The target is a bacterial four helix bundle protein.

Target sequence: MYRFALEIIRFIDELPKGKTTETIDNQPLRSSTSIGANIVEANSVSSKKGFINFFNYALKSANETKFWLGLLRDSGKADKDGSNNLLRETTEIANILASSILTLKGKK

Starting minibinder sequence: SSRIKKTKEEKQDDKDIAEGKKKNVDSMAYMKALAINILILVVDRLLGGMGVDTDEIIAALRKQKKPIMKELRKELKELQ

The two are predicted to dock like this:
């Protein structure tokens, strides 16, 4: 998956600059916003099972954010230090979500 | 300046959430407290870190957090 995604970014880099390149650059913001949206959805449900399901979706979006940030860093499209800082923050959030899901399921 | 500093109240909120986790509190108040606390982190650290102006959103989330934390603290006292 990761190697294939790098190949797609290299293909896009060979295209004339335009909306496709800008769409990939915005993917970490889109997926980061999705983390928040899923947490908001978790607060709107009345069951523990539903809450956990939306926390799992938030975790999935956090992992997707790590994917996009890593690709932008490794493809040279984004500043390395800025990307690495956001990767650390995203990893911390993913770890908190994963730990919270385990706690809610009765696992410590 | 998208990164917020925690107030004394917010540091206490973190301790209360951690106590809820430690005591395996299985309540809507705990889940809501957990959710809004993580949401503030996402908005502040990720969206703010990407250049989004988050000041008004963070202020609104902090206001919503207050009654949630009051309910969690009530439940934690009942477990003592």
């Amino acid at each position: 998956m990761y190697r294939f995604a790098l190949e797609i970014i290299r293909f896009i880099d060979e295209l004339p600059k335009g909306k496709t390149t800008e769409t990939i650059d915005n993917q970490p913001l889109r997926s980061s916003t999705s983390i928040g949206a899923n947490i908001v959805e978790a607060n709107s449900v009345s069951s523990k099972k539903g809450f956990i399901n939306f926390f799992n979706y938030a975790l999935k979006s956090a992992n997707e954010t790590k994917f996009w940030l890593g690709l932008l860093r490794d493809s040279g499209k984004a500043d390395k230090d800025g990307s690495n800082n956001l990767l650390r923050e995203t990893t911390e959030i993913a770890n908190i979500l994963a730990s919270s899901i385990l706690t809610l399921k009765g696992k410590k | 300046s998208s990164r917020i500093k925690k107030t004394k109240e917010e540091k206490q909120d973190d301790k209360d959430i951690a106590e809820g986790k430690k005591k395996n509190v299985d309540s809507m108040a705990y889940m809501k407290a957990l959710a809004i606390n993580i949401l503030i982190l996402v908005v502040d650290r990720l969206l703010g870190g990407m250049g989004v102006d988050t000041d008004e959103i963070i202020a609104a989330l902090r206001k919503q957090k207050k009654p949630i934390m009051k309910e969690l603290r009530k439940e934690l006292k009942e477990l003592q």

All structures and binding effects described here come from predictions, not measurements.

## Mutant 1

Problem: Does L34W+L41I+L46K weaken or strengthen the binder's grip?

Solution: It greatly weakens the predicted grip, leaving no reliable bound arrangement. Binder Leu34 originally rests against target Phe55 and Ser100, Leu41 grazes target Ile93 and Ile96, and Leu46 nestles among target Ser32, Glu89, Thr90 and Ile93. Burying lysine's charge or fitting tryptophan's bulk may be costly. The starting design remains the baseline.

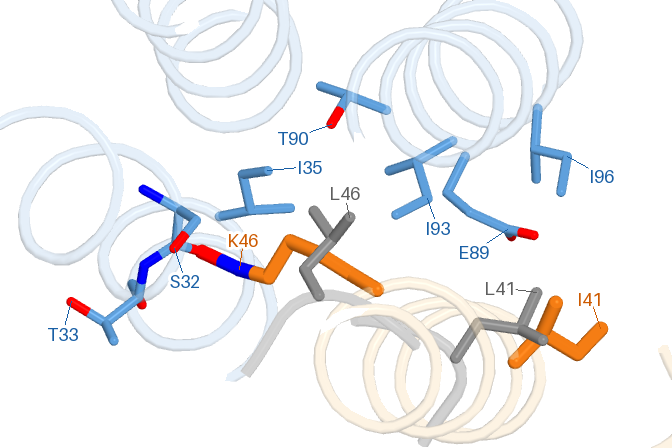
L46K and L41I near target Ser32, Glu89, Ile93 and Ile96, with old side chains gray, new ones orange and target residues blue. Dashes in these pictures mark polar contacts in a single prediction; the text follows the consensus of the predictions, so the two can differ.

## Mutant 2

Problem: Should I worry about binding with K21R+A35L+L46Q?

Solution: Yes, predicted binding is far worse, with no dependable placement. In the baseline, binder Lys21 hydrogen-bonds to target Ser99, and binder Ala35 fits against target Phe51 and Phe55. Leucine may crowd those rings, while glutamine may be too polar to replace binder Leu46.

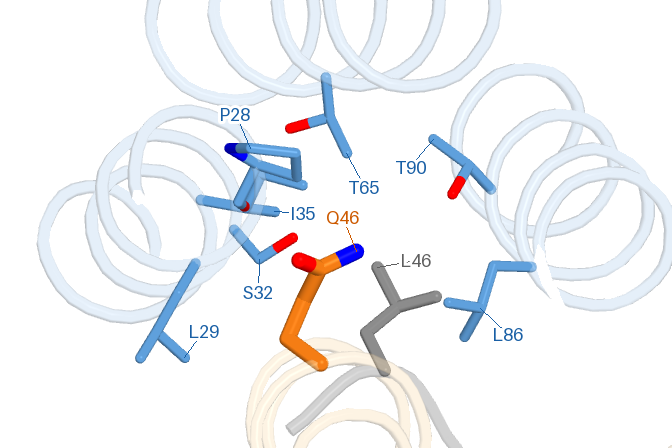
L46Q, overlaid on the baseline pose, near target Leu29, Ser32, Ile35 and Thr90.

## Mutant 3

Problem: Would K22M+Y30D+L41N outcompete the baseline for the target?

Solution: No, it is predicted to lose. Binder Met22 gains contact with target Leu104, but Asp30 gives up tyrosine's packing there, and Asn41 only grazes target Ile93. Binder Arg3 and Lys21 also lose their links to the target, so the losses plausibly outweigh the gain.

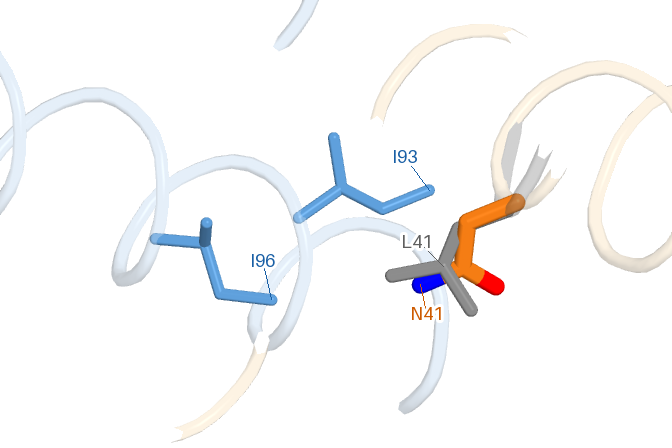
L41N beside target Ile93 and Ile96.

## Mutant 4

Problem: Is complex formation favoured or disfavoured by L39F?

Solution: Strongly disfavoured in the prediction, which finds no convincing complex. Binder Leu39 lies against target Gly36 and Val40. Glycine lets a neighbouring helix approach closely, perhaps leaving too little room for a rigid aromatic ring.

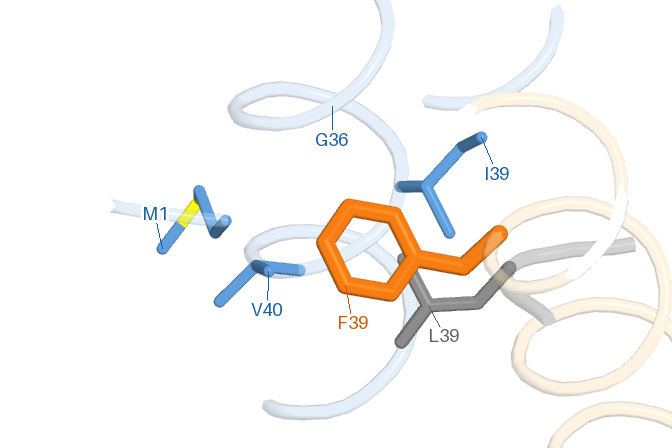
L39F beside target Gly36, Ile39 and Val40.

## Mutant 5

Problem: Does I38F+L47F+M50D loosen or tighten the binder's hold?

Solution: It loosens the modelled hold greatly, and the binder's position becomes uncertain. Binder Ile38 normally sits among target Ile39, Phe55, Ile96 and Leu97. Binder Leu47 and Met50 meet target Ser32, with Met50 also covering target Pro28, Leu29 and Leu86. Aspartate probably suits that greasy patch poorly, though either phenylalanine could contribute.

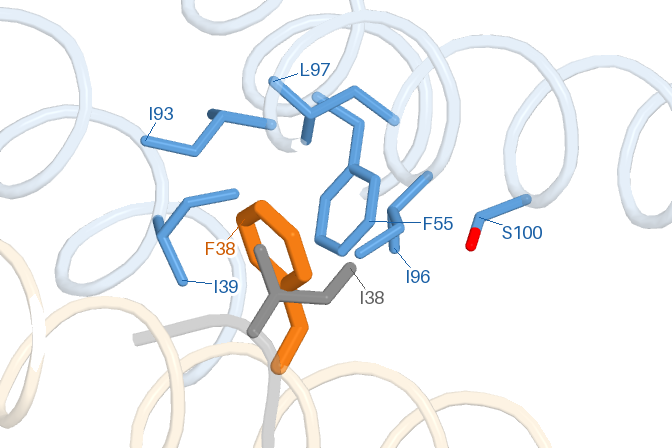
I38F among target Ile39, Phe55, Ile96 and Leu97.

## Mutant 6

Problem: Is I38S any cause for concern about binding?

Solution: Yes, binding is predicted to worsen sharply. Binder Ser38 only brushes target Ile39, Phe55 and Ile96, and no longer reaches Leu97. Small, polar serine apparently underfills the hydrophobic pocket that isoleucine occupies.

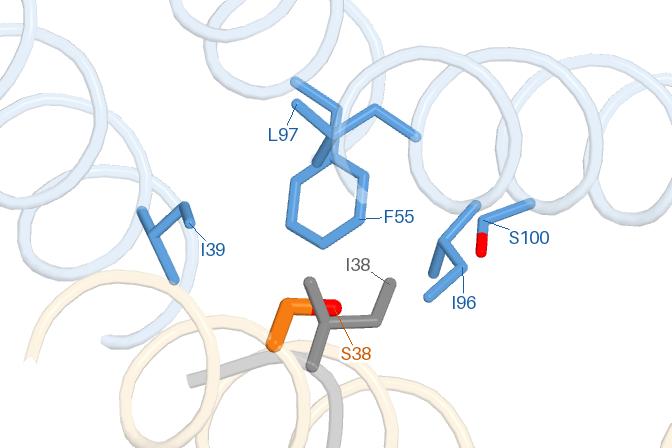
I38S among target Ile39, Phe55, Ile96 and Leu97.

## Mutant 7

Problem: Would K32R beat the baseline in competition for the target?

Solution: Yes, it is predicted to win. Like lysine, binder Arg32 carries a positive charge and only skims target Asn43 and Phe51. Meanwhile, binder Lys21 loses its hydrogen bond to target Ser99, and binder Tyr30 and Leu34 lose packing against target Leu104 and Ser100, respectively. These contacts do not explain the gain. K32R joins the baseline.

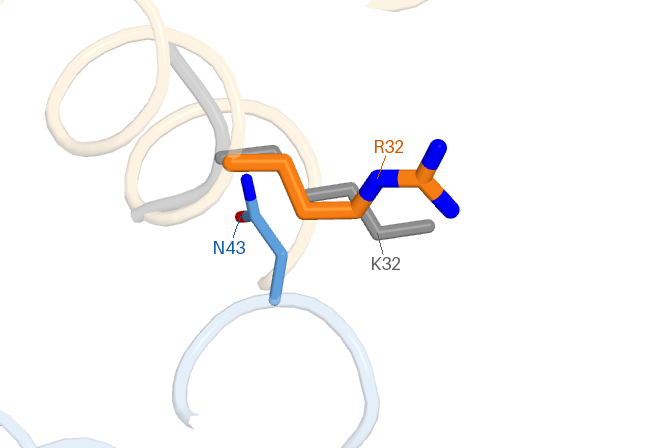
K32R beside target Asn43.

## Mutant 8

Problem: Does M28Y+M31L+L47Y favour or disfavour the complex?

Solution: It heavily disfavours the modelled complex. Binder Tyr47 adds hydrogen bonds to the backbone of target Ser32 and Gly36, but replacing binder Met28 and Met31 removes packing against target Ser46 and Lys48. Binder Leu46 and Met50 also shed contacts. The new bonds seemingly cannot repay the lost packing.

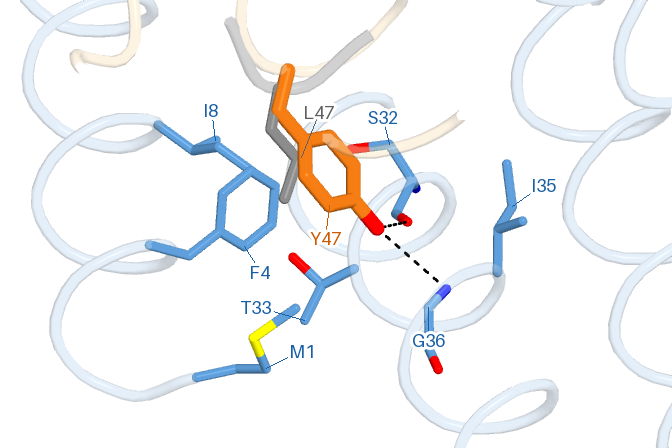
L47Y near target Ser32, Thr33 and Gly36.

## Mutant 9

Problem: Is the grip weaker or stronger with M31L+I38H+L46T?

Solution: Much weaker, by prediction, with no trustworthy binding geometry. Binder Met31 ordinarily contacts target Lys48, Phe51 and Leu104, while binder Ile38 and Leu46 occupy largely nonpolar sites. Histidine and threonine may be too polar for those sites, but the individual effects are unresolved.

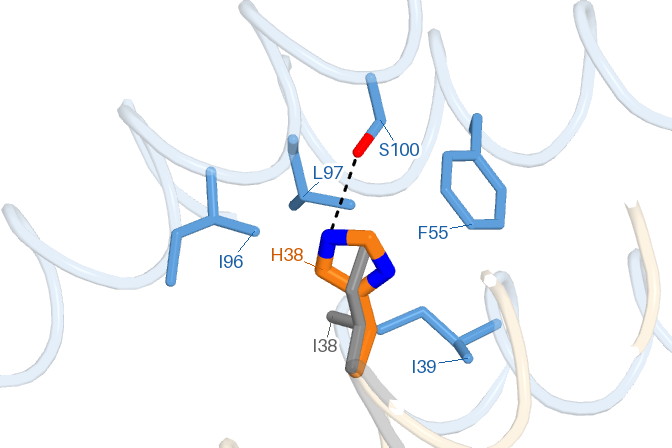
I38H among target Ile39, Phe55, Ile96 and Leu97.

## Mutant 10

Problem: Would I38L+L47N+M50W outcompete the baseline?

Solution: No, it is expected to lose badly. Binder Leu38 keeps isoleucine's partners, but Asn47 leaves target Ser32 and merely grazes Thr33. Binder Trp50 trades target Ser32 for Leu69. Binder Leu34, Leu41 and Leu46 all lose some packing, suggesting that the new shapes unsettle the helix.

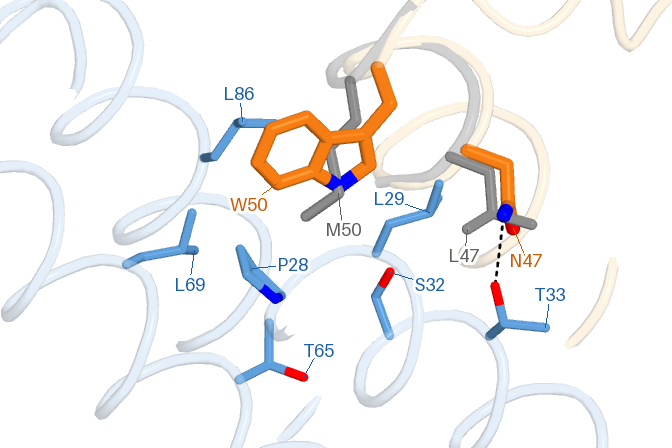
M50W and L47N near target Pro28, Leu29, Thr33, Leu69 and Leu86.

## Mutant 11

Problem: Need I worry about how L34M+L46M+L47K affects binding?

Solution: Yes, computed binding falls steeply, and no credible pose emerges. The replaced leucines contact target Phe55, Ser32 and the patch around Ile93. Flexible methionines and a charged lysine may fit these surfaces less snugly, although no single mutation can be blamed.

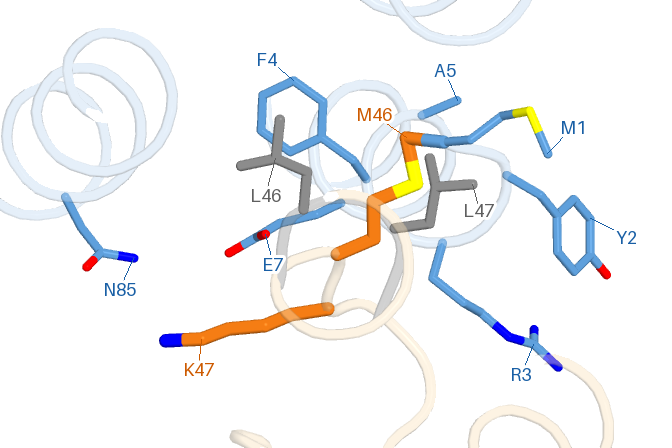
L46M and L47K with target Met1, Tyr2, Phe4 and Asn85.

## Mutant 12

Problem: Is complex formation favoured or disfavoured by D26Y+A35G+L41M?

Solution: Favoured, according to the prediction. In a binder loop, Tyr26 exchanges aspartate's salt bridge with target Lys48 for packing against Thr103 and Leu104. Binder Met41 reaches target Ile96 as well as Ile93, while binder Gly35 touches target Phe51 and Phe55 more lightly than alanine.

Elsewhere, binder Arg3 gains a salt bridge to target Glu92, Met28 reaches target Ser47, and Arg32's backbone hydrogen-bonds to target Asn43, although binder Leu34 and Met50 lose some packing. Broader nonpolar coverage may explain the gain, but no mutation is tested alone. All three join the baseline.

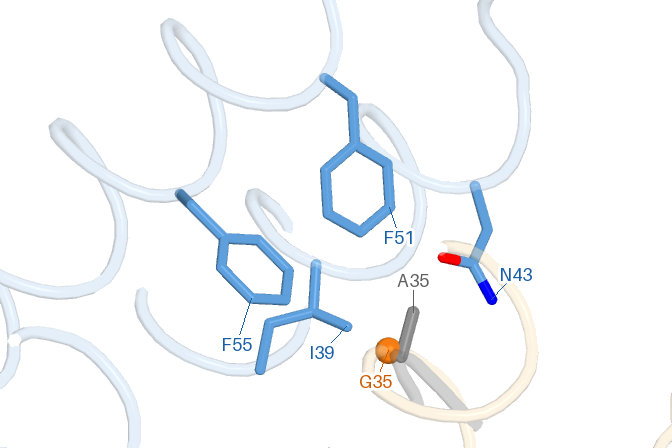
A35G near target Ile39, Asn43, Phe51 and Phe55.

## Mutant 13

Problem: Does V42G weaken or strengthen the hold on the target?

Solution: It severely weakens the predicted hold. Binder Val42 presses against target Ile35 and Ile93, whereas glycine scarcely reaches Ile93. Binder Arg3 also loses its salt bridges, and Leu47 its packing. Glycine probably leaves a cavity and may destabilise the helix.

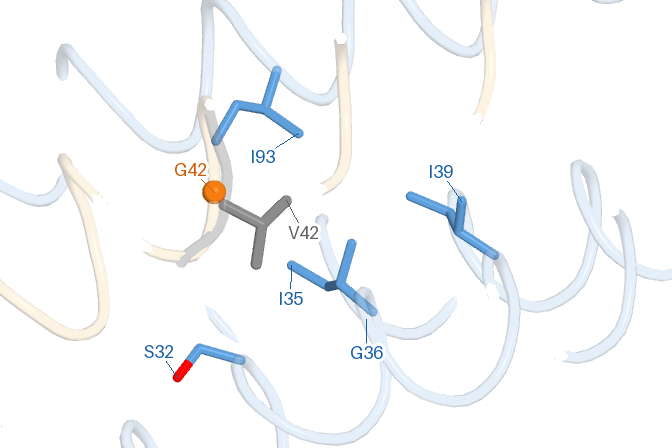
V42G near target Ile35, Ile39 and Ile93.

## Mutant 14

Problem: Should I be concerned about binding with M31L?

Solution: Yes, binding is predicted to worsen. Binder Leu31 retains methionine's partners, target Lys48, Phe51 and Leu104, and binder Leu34 even regains target Phe55. The contacts leave the decline unexplained, though unbranched methionine may conform better to this site.

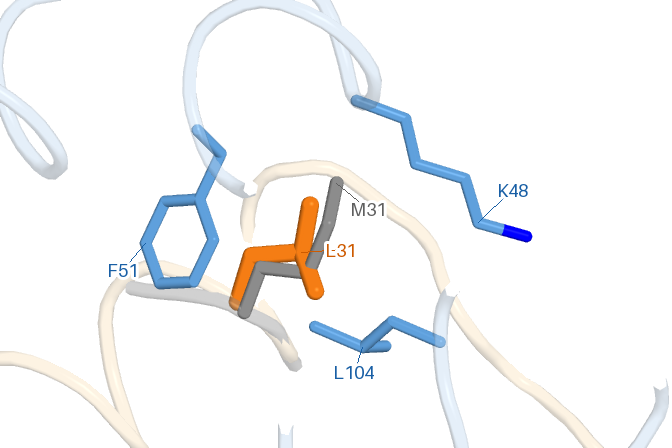
M31L among target Lys48, Phe51 and Leu104.

## Mutant 15

Problem: Would M28K win the target away from the baseline?

Solution: No, it is predicted to lose by a wide margin. Binder Met28 lies against target loop residues Ser46 and Ser47, while lysine only brushes Val45. Binder Arg32 also loses hydrogen bonds to the backbone of target Asn43 and Val45. Repulsion from nearby target Lys48 may be responsible.

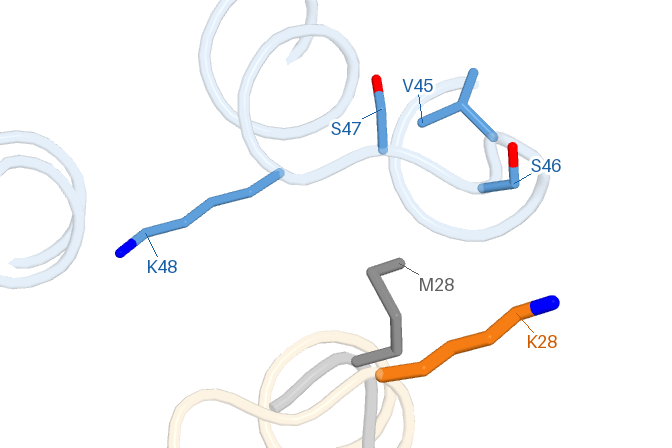
M28K beside target Val45, Ser46, Ser47 and Lys48.

## Mutant 16

Problem: Does M31L+R32M+L47R favour or disfavour association?

Solution: It strongly disfavours predicted association, leaving the bound arrangement uncertain. M31L is already unfavourable alone. Binder Met32 cannot reproduce arginine's side-chain hydrogen bonds to target Asn43 and Val45, and binder Arg47 introduces charge where leucine meets target Ser32. Either could deepen the loss.

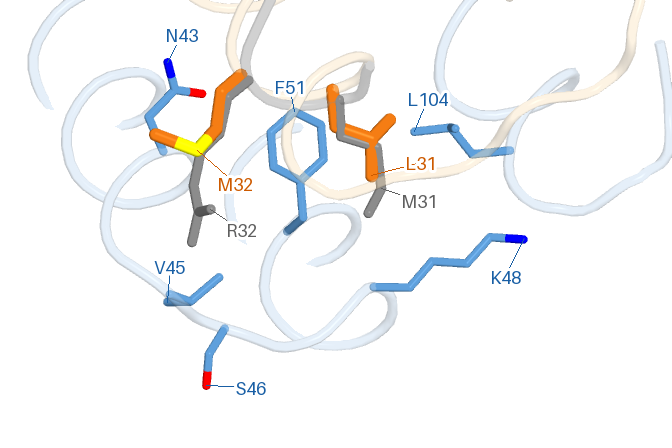
M31L and R32M, overlaid on the baseline pose, near target Asn43, Val45, Lys48, Phe51 and Leu104.

## The final design

Mutant 12 is the best overall. It carries D26Y+K32R+A35G+L41M, has a confidently modelled interface and is predicted to bind far better than the starting design.

Final sequence: SSRIKKTKEEKQDDKDIAEGKKKNVYSMAYMRALGINILIMVVDRLLGGMGVDTDEIIAALRKQKKPIMKELRKELKELQ

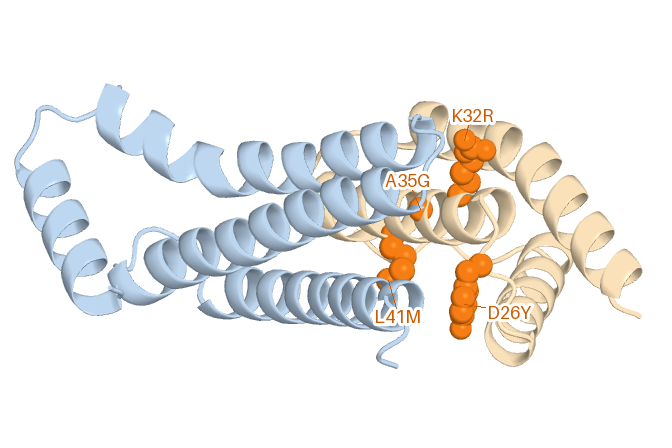
The final complex, with the target pale blue, the binder pale orange and side chains that differ from the start as orange spheres.

## What this target wants

The predictions favour a closely fitted hydrophobic face on the binder's second helix. Single mutations support methionine at binder positions 28 and 31, isoleucine at 38, leucine at 39 and valine at 42. Binder Leu46, Leu47 and Met50 extend this face, though the evidence for them comes from combined mutations.

Around that core, the preferred model has binder Arg32 hydrogen-bonding to the target backbone, and binder Arg3 and Arg45 pairing with target Glu89 and Glu92. Binder Tyr26, Gly35 and Met41 are favoured as a set.

The predictions argue against shrinking binder positions 38 or 42, or placing phenylalanine at 39, leucine at 31 or lysine at 28. More tentatively, they discourage polar or charged side chains at 46, 47 and 50.